The target is a bacterial four-helix bundle protein.

Target sequence: MGNGEWAVGGDRPHERLDAWQQGTLLVKAIYGLSAGFPAEERFGLTQQMRRAAVSIPSNLAEGSARNGAREYAHFISVARGSLAELTTQIQIARMLGHLDDTTEILTLTDHVGRLLTGLHRKWSAQ

Starting nanobody, numbered sequentially along the chain: QVQLVESGGGLVQAGGSLRLSCAASGSFVIMLTSGWYRQAPGKQRELVAVIRLVDSADYADSVEGRSTISSDNAKNTVYLQLSSLKPEDTAVYYCNASALTGTSGGRSEEYWGQGTQVTVSS

In silico complex, binder last:
Amino acid sequence: MGNGEWAVGGDRPHERLDAWQQGTLLVKAIYGLSAGFPAEERFGLTQQMRRAAVSIPSNLAEGSARNGAREYAHFISVARGSLAELTTQIQIARMLGHLDDTTEILTLTDHVGRLLTGLHRKWSAQ
Amino acid sequence: QVQLVESGGGLVQAGGSLRLSCAASGSFVIMLTSGWYRQAPGKQRELVAVIRLVDSADYADSVEGRSTISSDNAKNTVYLQLSSLKPEDTAVYYCNASALTGTSGGRSEEYWGQGTQVTVSS
Repeated sequence: MGNGEWAVGGDRPHERLDAWQQGTLLVKAIYGLSAGFPAEERFGLTQQMRRAAVSIPSNLAEGSARNGAREYAHFISVARGSLAELTTQIQIARMLGHLDDTTEILTLTDHVGRLLTGLHRKWSAQ
Repeated sequence: QVQLVESGGGLVQAGGSLRLSCAASGSFVIMLTSGWYRQAPGKQRELVAVIRLVDSADYADSVEGRSTISSDNAKNTVYLQLSSLKPEDTAVYYCNASALTGTSGGRSEEYWGQGTQVTVSS
């Protein structure tokens, strides 16, 4: 049965990707940070941030399951869009006072962004 | 609260090997930088090895070539493998980590383990 734990480092090709692994750690970080948001955000910013974060590794997994570099590059591009959305939502959370310091979480998003950009360039050149 | 729990210490013969483990407790803990320090009796605590989230590792000269630091980020556990042990390696080994926990409004925090004794007999 699957991994009730969030799984990293498995046998599938995307699970060996730094971008996928770092993306899942980013998901874990966002769940931790947003757990402290006010209850009125439950179906607002909390939900939106978690969805954007989960979309990053999810699109990498979906793209890697497809046949073709063009298709994969498209899913990587969608993941990059979700990261941009998440980055904005983190800044909004700080502006609203839900987070005091976003330096470390934005460093993680920047790191994932660099990995996604490299991956996108690789598969766009094929 | 995050706690770092070391294990794997003990008494070992010179030339032998040990694997130290350090697990971070807590929900949603992300270790950004983690590593091992050691302190022998009457000496200052010194760095042994450090690893960063992207598996960049640095080693003290005294253990380079006979130690390996690694991490399992899914388990929030860092490992130090020591081989070719010498009596000079006798010390208390401490786990250290800088971690993001979600409880500090987004700020990372530094944590120390309570230490595990390594004794290398001659």

All structures and outcomes below come from computation, and none reflects a measured affinity.

## Round 1

The binder receives arginine in place of Leu32, a CDR1 residue resting against target Glu104. The predicted effect is much weaker binding. Arg32 forms a salt bridge with Glu104, and the binder shifts, adding a backbone hydrogen bond between its Asn73 and target Lys28. The ion pair may not repay the cost of confining a long, charged side chain here. Leu32 stays.

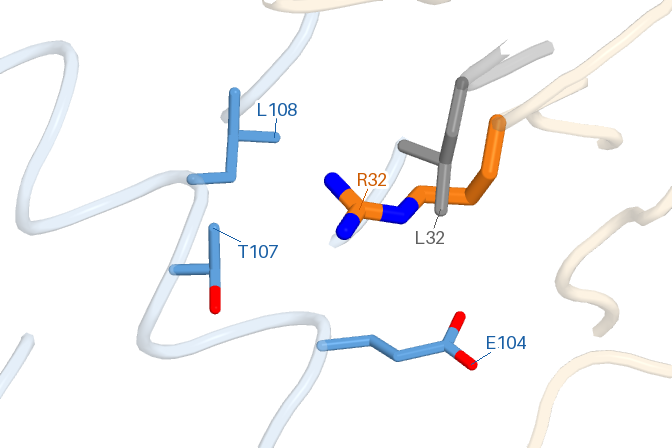
Arginine in place of Leu32 near target Glu104, Thr107 and Leu108, with the old side chain gray, the new one orange and target residues blue. The close-ups each come from a single predicted structure, whose polar contacts are dashed; the description keeps to bonds found in a majority of the models.

## Round 2

In CDR3, arginine replaces Gly105, which makes backbone-to-backbone hydrogen bonds with the target loop at Asp100 and Asp101. The complex is predicted to form more readily. Arg105 keeps those bonds, forms a salt bridge with Asp100 and hydrogen-bonds to the backbone of target Gly97 and His98. Binder Leu53 and Ser108 also gain backbone hydrogen bonds. An acidic loop probably suits this positive, multiple hydrogen-bond donor, which is carried forward.

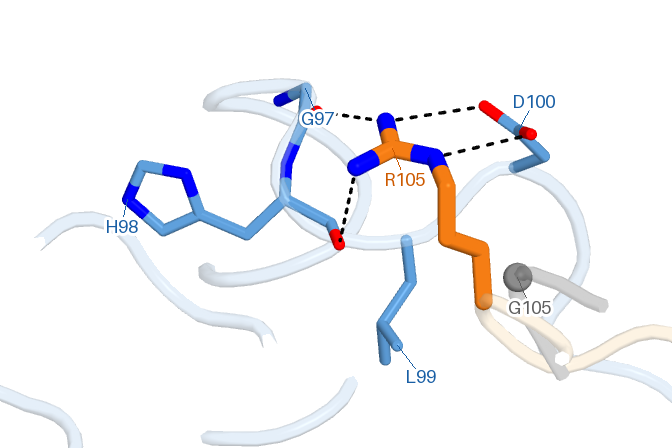
Arginine in place of Gly105, with target Gly97, His98, Leu99 and Asp100.

## Round 3

Serine is tried in place of CDR2 Leu53, which lies against target Leu25 and Leu108 and has a backbone hydrogen bond to Gln22. The mutation is predicted to destabilize the complex. The Gln22 bond survives, but both leucine contacts go, the binder moves, and its Arg105 and Ser108 each lose a hydrogen bond. Lost hydrophobic contact plausibly matters in this background, and Leu53 is retained.

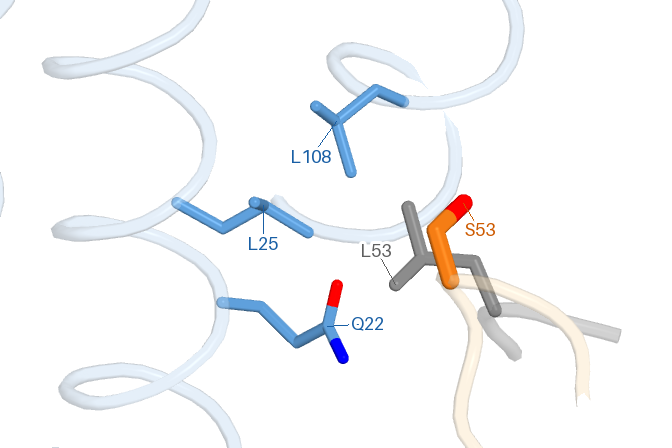
Serine in place of Leu53, with target Gln22, Leu25 and Leu108.

## Round 4

The binder takes asparagine in place of Phe28 in CDR1, and leucine for Gly102, threonine for Arg107 and arginine for Ser108 in CDR3. Phe28 lies against target Tyr31 and Gly32, Ser108 hydrogen-bonds to Glu104, and the other two only graze the target. Predicted binding falls far below the best design so far.

Leu102 meets target Lys28, Ala29, Gly32 and Leu33, and Arg108 forms a salt bridge with Glu104. However, Asn28 and Thr107 make little contact, and the binder shifts, loosening its hold at Leu53 and Arg105. The new contacts may come at the expense of the overall fit, but no single mutation can be blamed. None is kept.

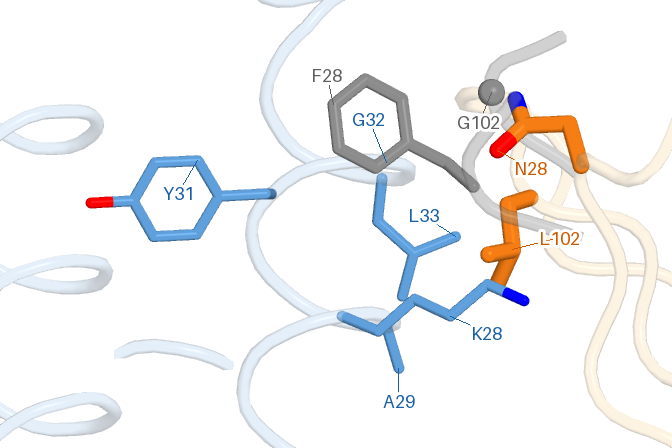
Leucine in place of Gly102 and asparagine in place of Phe28, with target Lys28, Ala29, Tyr31, Gly32 and Leu33.

## Round 5

The binder mutations are glutamine in place of Ile30, isoleucine for Ser104, glutamate for Arg105 and tyrosine for Arg107. Ile30 touches target Lys28 and Ala29, Arg105 grips the Asp100 loop, and the others make marginal contact. Binding is expected to become much weaker, and the variant cannot be placed reliably on the target. Repulsion between Glu105 and target Asp100 is a plausible, though unisolated, cause. The set is dropped.

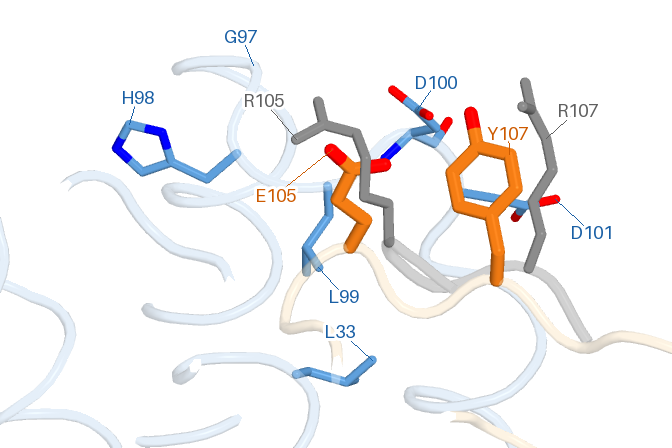
Glutamate in place of Arg105 and tyrosine in place of Arg107, overlaid on the earlier pose with target Leu33 and Gly97 to Asp101.

## Round 6

The binder receives phenylalanine in place of both Leu53 and Gly102, valine for Gly106 and glutamine for Arg107. Leu53 contacts target Gln22, Leu25 and Leu108, while the three CDR3 residues skim the surface. The complex is predicted to form far less readily, with no dependable binding geometry. Added bulk may crowd the interface, though the individual effects cannot be separated. All four are discarded.

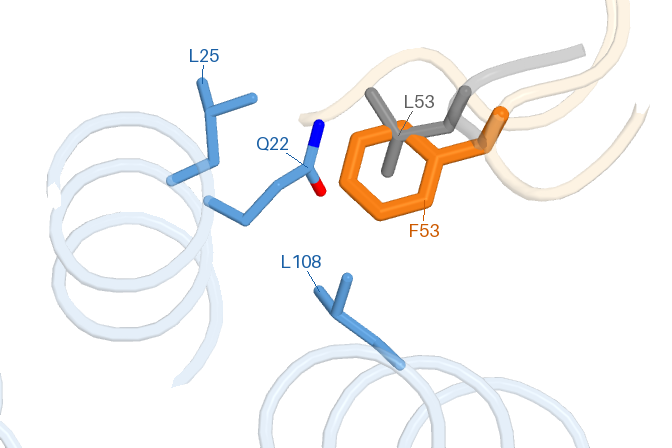
Phenylalanine in place of Leu53, overlaid on the earlier pose with target Gln22, Leu25 and Leu108.

## Round 7

Threonine goes in place of CDR1 Ile30, which sits against Lys28 and Ala29 on a target helix. This stabilizes the modelled complex. Thr30 keeps only the Ala29 contact, and the binder repositions. A shorter side chain that is still branched may let it settle more comfortably against the helix. Thr30 is adopted.

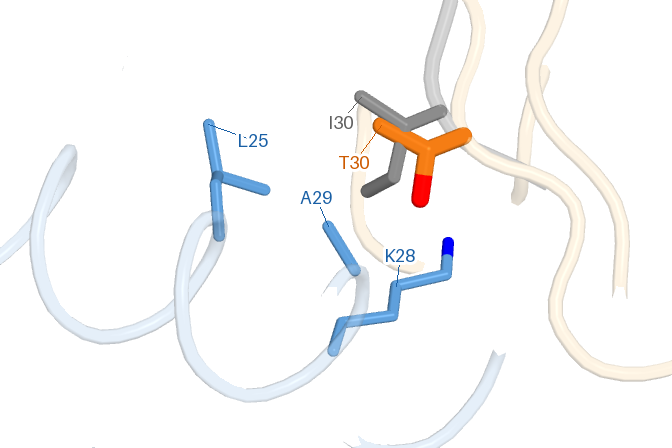
Threonine in place of Ile30, with target Leu25, Lys28 and Ala29.

## Round 8

Proline replaces CDR3 Gly102, which brushes target Gly32 and Gly36. Predicted binding rises above the best design so far. Pro102 rests on target Ala35, and binder Leu100 gains contacts with Leu33 and Glu104, although binder Val29 and Ser108 lose backbone hydrogen bonds and Leu32 leaves target Leu108. The compact ring may stiffen the loop while fitting a helix face of small residues. It is carried forward.

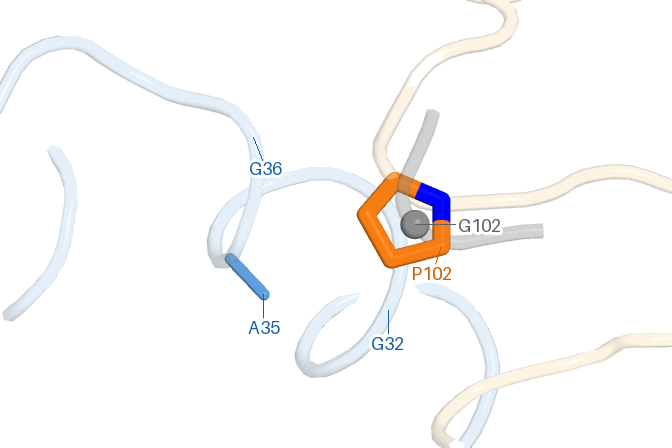
Proline in place of Gly102, with target Gly32, Ala35 and Gly36.

## Round 9

Lysine is tested in place of CDR3 Gly106, which lightly contacts target Leu33, Leu99, Asp101 and Glu104. The expected effect is much weaker binding, and no reliable pose emerges. Despite the nearby acids, there may be no room for a side chain, or the loop may need glycine's backbone freedom. Gly106 remains.

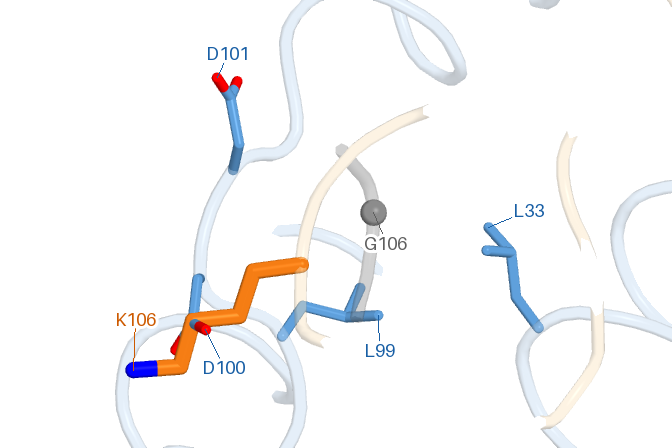
Lysine in place of Gly106, overlaid on the earlier pose with target Leu33, Leu99, Asp100 and Asp101.

## Round 10

Arginine in place of binder Leu32, still beside target Glu104, is tested in the updated design. The complex is expected to form much less readily. The salt bridge to Glu104 appears again, while binder Leu100 loses target Leu33. As in round 1, size and charge seem to cost more than the ion pair returns, so leucine stays.

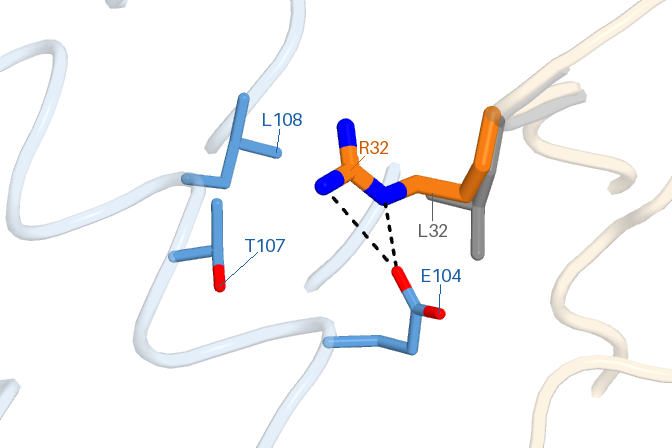
Arginine in place of Leu32, with target Glu104, Thr107 and Leu108.

## Round 11

Threonine replaces CDR2 Val54, which leans on target His111. Predicted stability is essentially unchanged. Thr54 keeps that contact, probably because it has nearly the shape of valine. The mutation is not adopted in this round.

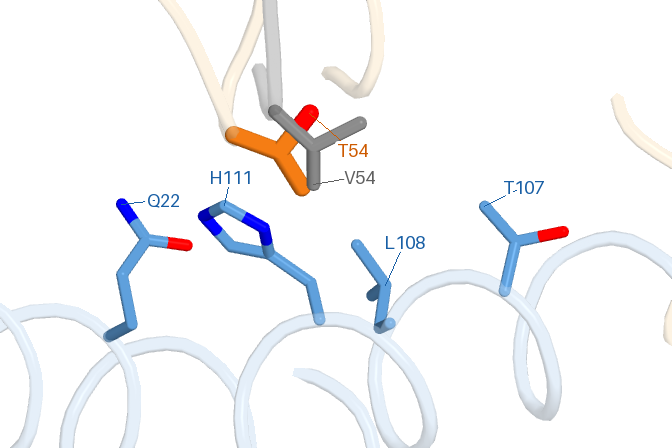
Threonine in place of Val54, with target Gln22, Thr107, Leu108 and His111.

## Round 12

The binder receives tyrosine in place of Thr30, its contact with target Ala29. Computed binding drops far below the best design so far. Tyr30 reaches target Leu25, Lys28, Ala29 and Leu108, but binder Leu100 and Ser108 both lose Glu104. The large ring may act as a wedge, gaining local contact while disturbing CDR3. Thr30 is retained.

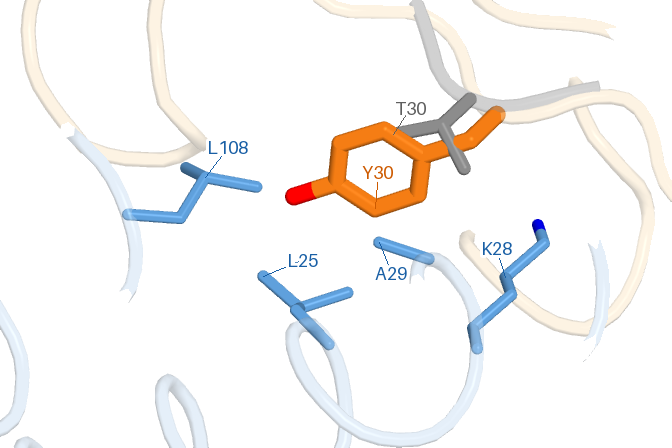
Tyrosine in place of Thr30, with target Leu25, Lys28, Ala29 and Leu108.

## Round 13

The binder takes glycine in place of Phe28, serine for Leu53, threonine for Val54 and lysine for Arg107. Phe28 covers target Tyr31, Gly32 and Ala35, Leu53 meets Leu25 and Leu108, Val54 touches His111, and Arg107 grazes Asp100 and Asp101. The predicted effect is stronger binding.

Gly28 makes little contact, Ser53 has a backbone hydrogen bond to target Gln22, Thr54 keeps His111, and Lys107 settles against Asp101. Binder Val29 regains its backbone hydrogen bond to Lys28. Smaller side chains may allow a better fit, but no mutation can be credited alone. Ser53 was unfavorable in round 3, so its effect may depend on its surroundings or be outweighed here. All four are kept.

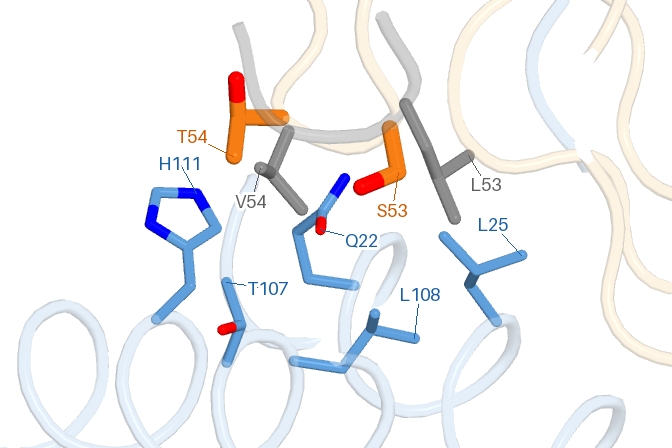
Serine in place of Leu53 and threonine in place of Val54, with target Gln22, Leu25, Thr107, Leu108 and His111.

## Round 14

Lysine goes in place of CDR3 Leu100, which lies against target Leu33 and Glu104. The complex is predicted to form far less readily, and the binder's placement becomes uncertain. Leucine probably supplies a hydrophobic contact that lysine cannot replace, even with an acid nearby. Leu100 stays.

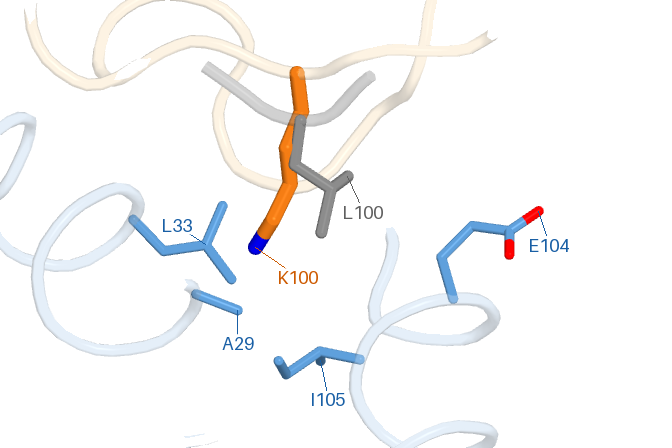
Lysine in place of Leu100, overlaid on the earlier pose with target Ala29, Leu33, Glu104 and Ile105.

## Round 15

Isoleucine replaces binder Leu32, which contacts target Glu104. The modelled complex is about as stable as before. Ile32 only skims Glu104 and Leu108, and binder Asn73 loses its backbone hydrogen bond to Lys28. The site appears to tolerate another hydrophobic residue of this size, but leucine is retained.

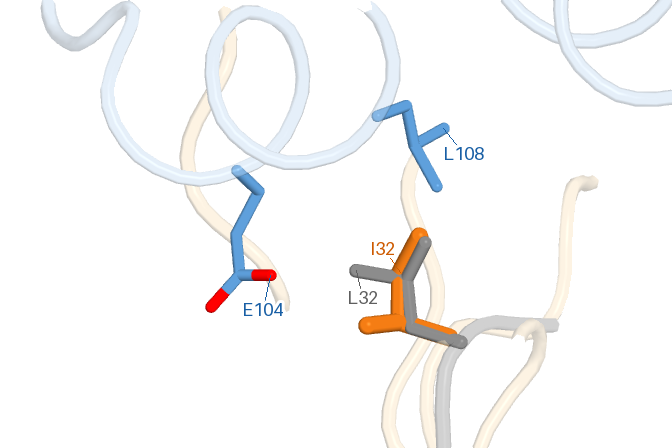
Isoleucine in place of Leu32, with target Glu104 and Leu108.

## Round 16

Serine is tried in place of CDR2 Asp55, which just reaches target Gln21. Predicted binding is level with the best design so far. Ser55 makes no consistent contact, suggesting that this peripheral position contributes little. Asp55 remains.

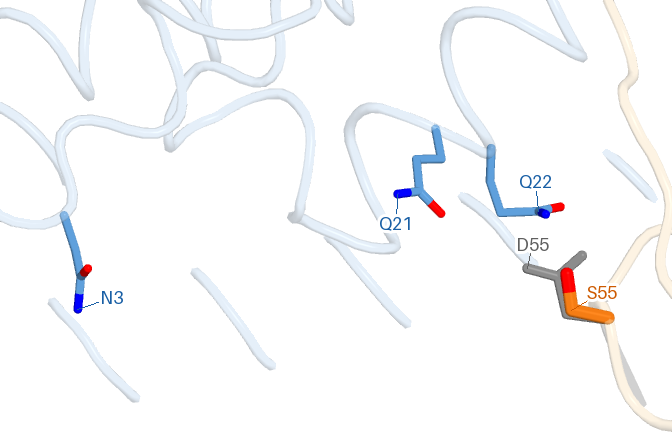
Serine in place of Asp55, with target Asn3, Gln21 and Gln22.

## Round 17

The binder receives serine in place of Thr30, which sits against target Ala29. The computed effect is weaker binding. Ser30 still touches Ala29, so the contacts alone do not explain the loss. Threonine's extra methyl group may fill the site better, and it is kept.

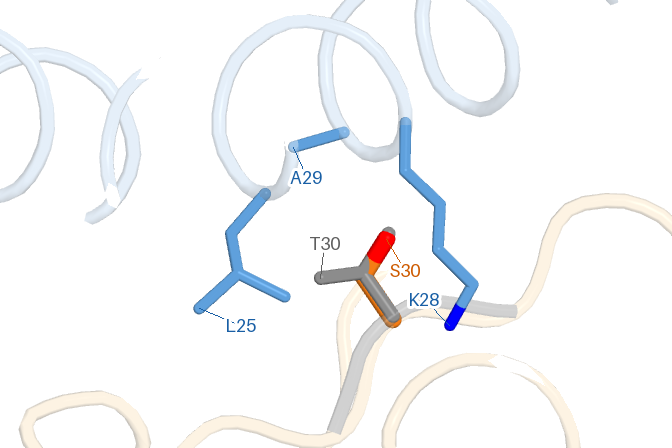
Serine in place of Thr30, with target Leu25, Lys28 and Ala29.

## The resulting design

The best design overall comes from round 13 and carries the new residues Gly28, Thr30, Ser53, Thr54, Pro102, Arg105 and Lys107. It is predicted to bind far better than the starting nanobody, through a confidently modelled interface.

Final sequence: QVQLVESGGGLVQAGGSLRLSCAASGSGVTMLTSGWYRQAPGKQRELVAVIRSTDSADYADSVEGRSTISSDNAKNTVYLQLSSLKPEDTAVYYCNASALTPTSRGKSEEYWGQGTQVTVSS

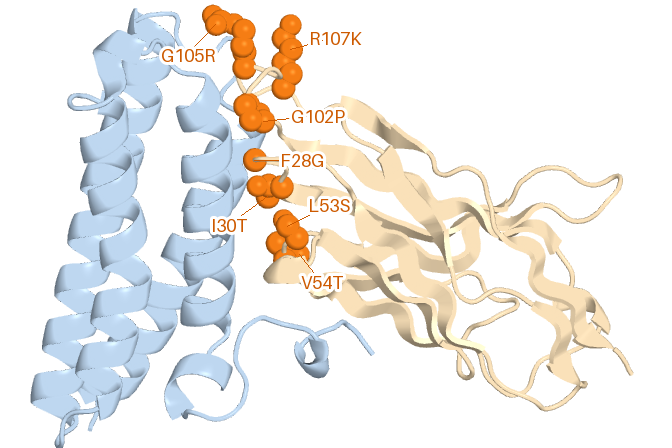
The final complex, with the target pale blue, the binder pale orange and the side chains that differ from the start as orange spheres.

## What the target favors

At the target's acidic loop, the predictions favor arginine at binder position 105, pairing with Asp100 while the backbone bonds to Asp100 and Asp101. Elsewhere in CDR3, they favor hydrophobic Leu100 against target Leu33 and Glu104, compact Pro102 against Ala35, and glycine at 106.

In CDR1, position 30 does best with small, branched threonine against target Ala29, and position 32 suits leucine or isoleucine beside Glu104. In CDR2, valine or threonine serves at 54 against His111. Binder Val29 and framework Asn73 add backbone hydrogen bonds to target Lys28. Gly28, Ser53 and Lys107 are supported only as part of a combination.

The predictions disfavor an aromatic ring at binder position 30 and long, positive side chains at 32, 100 and 106, despite the neighboring target Glu104. An added salt bridge or a broader contact appears to help only when the rest of the interface stays well seated.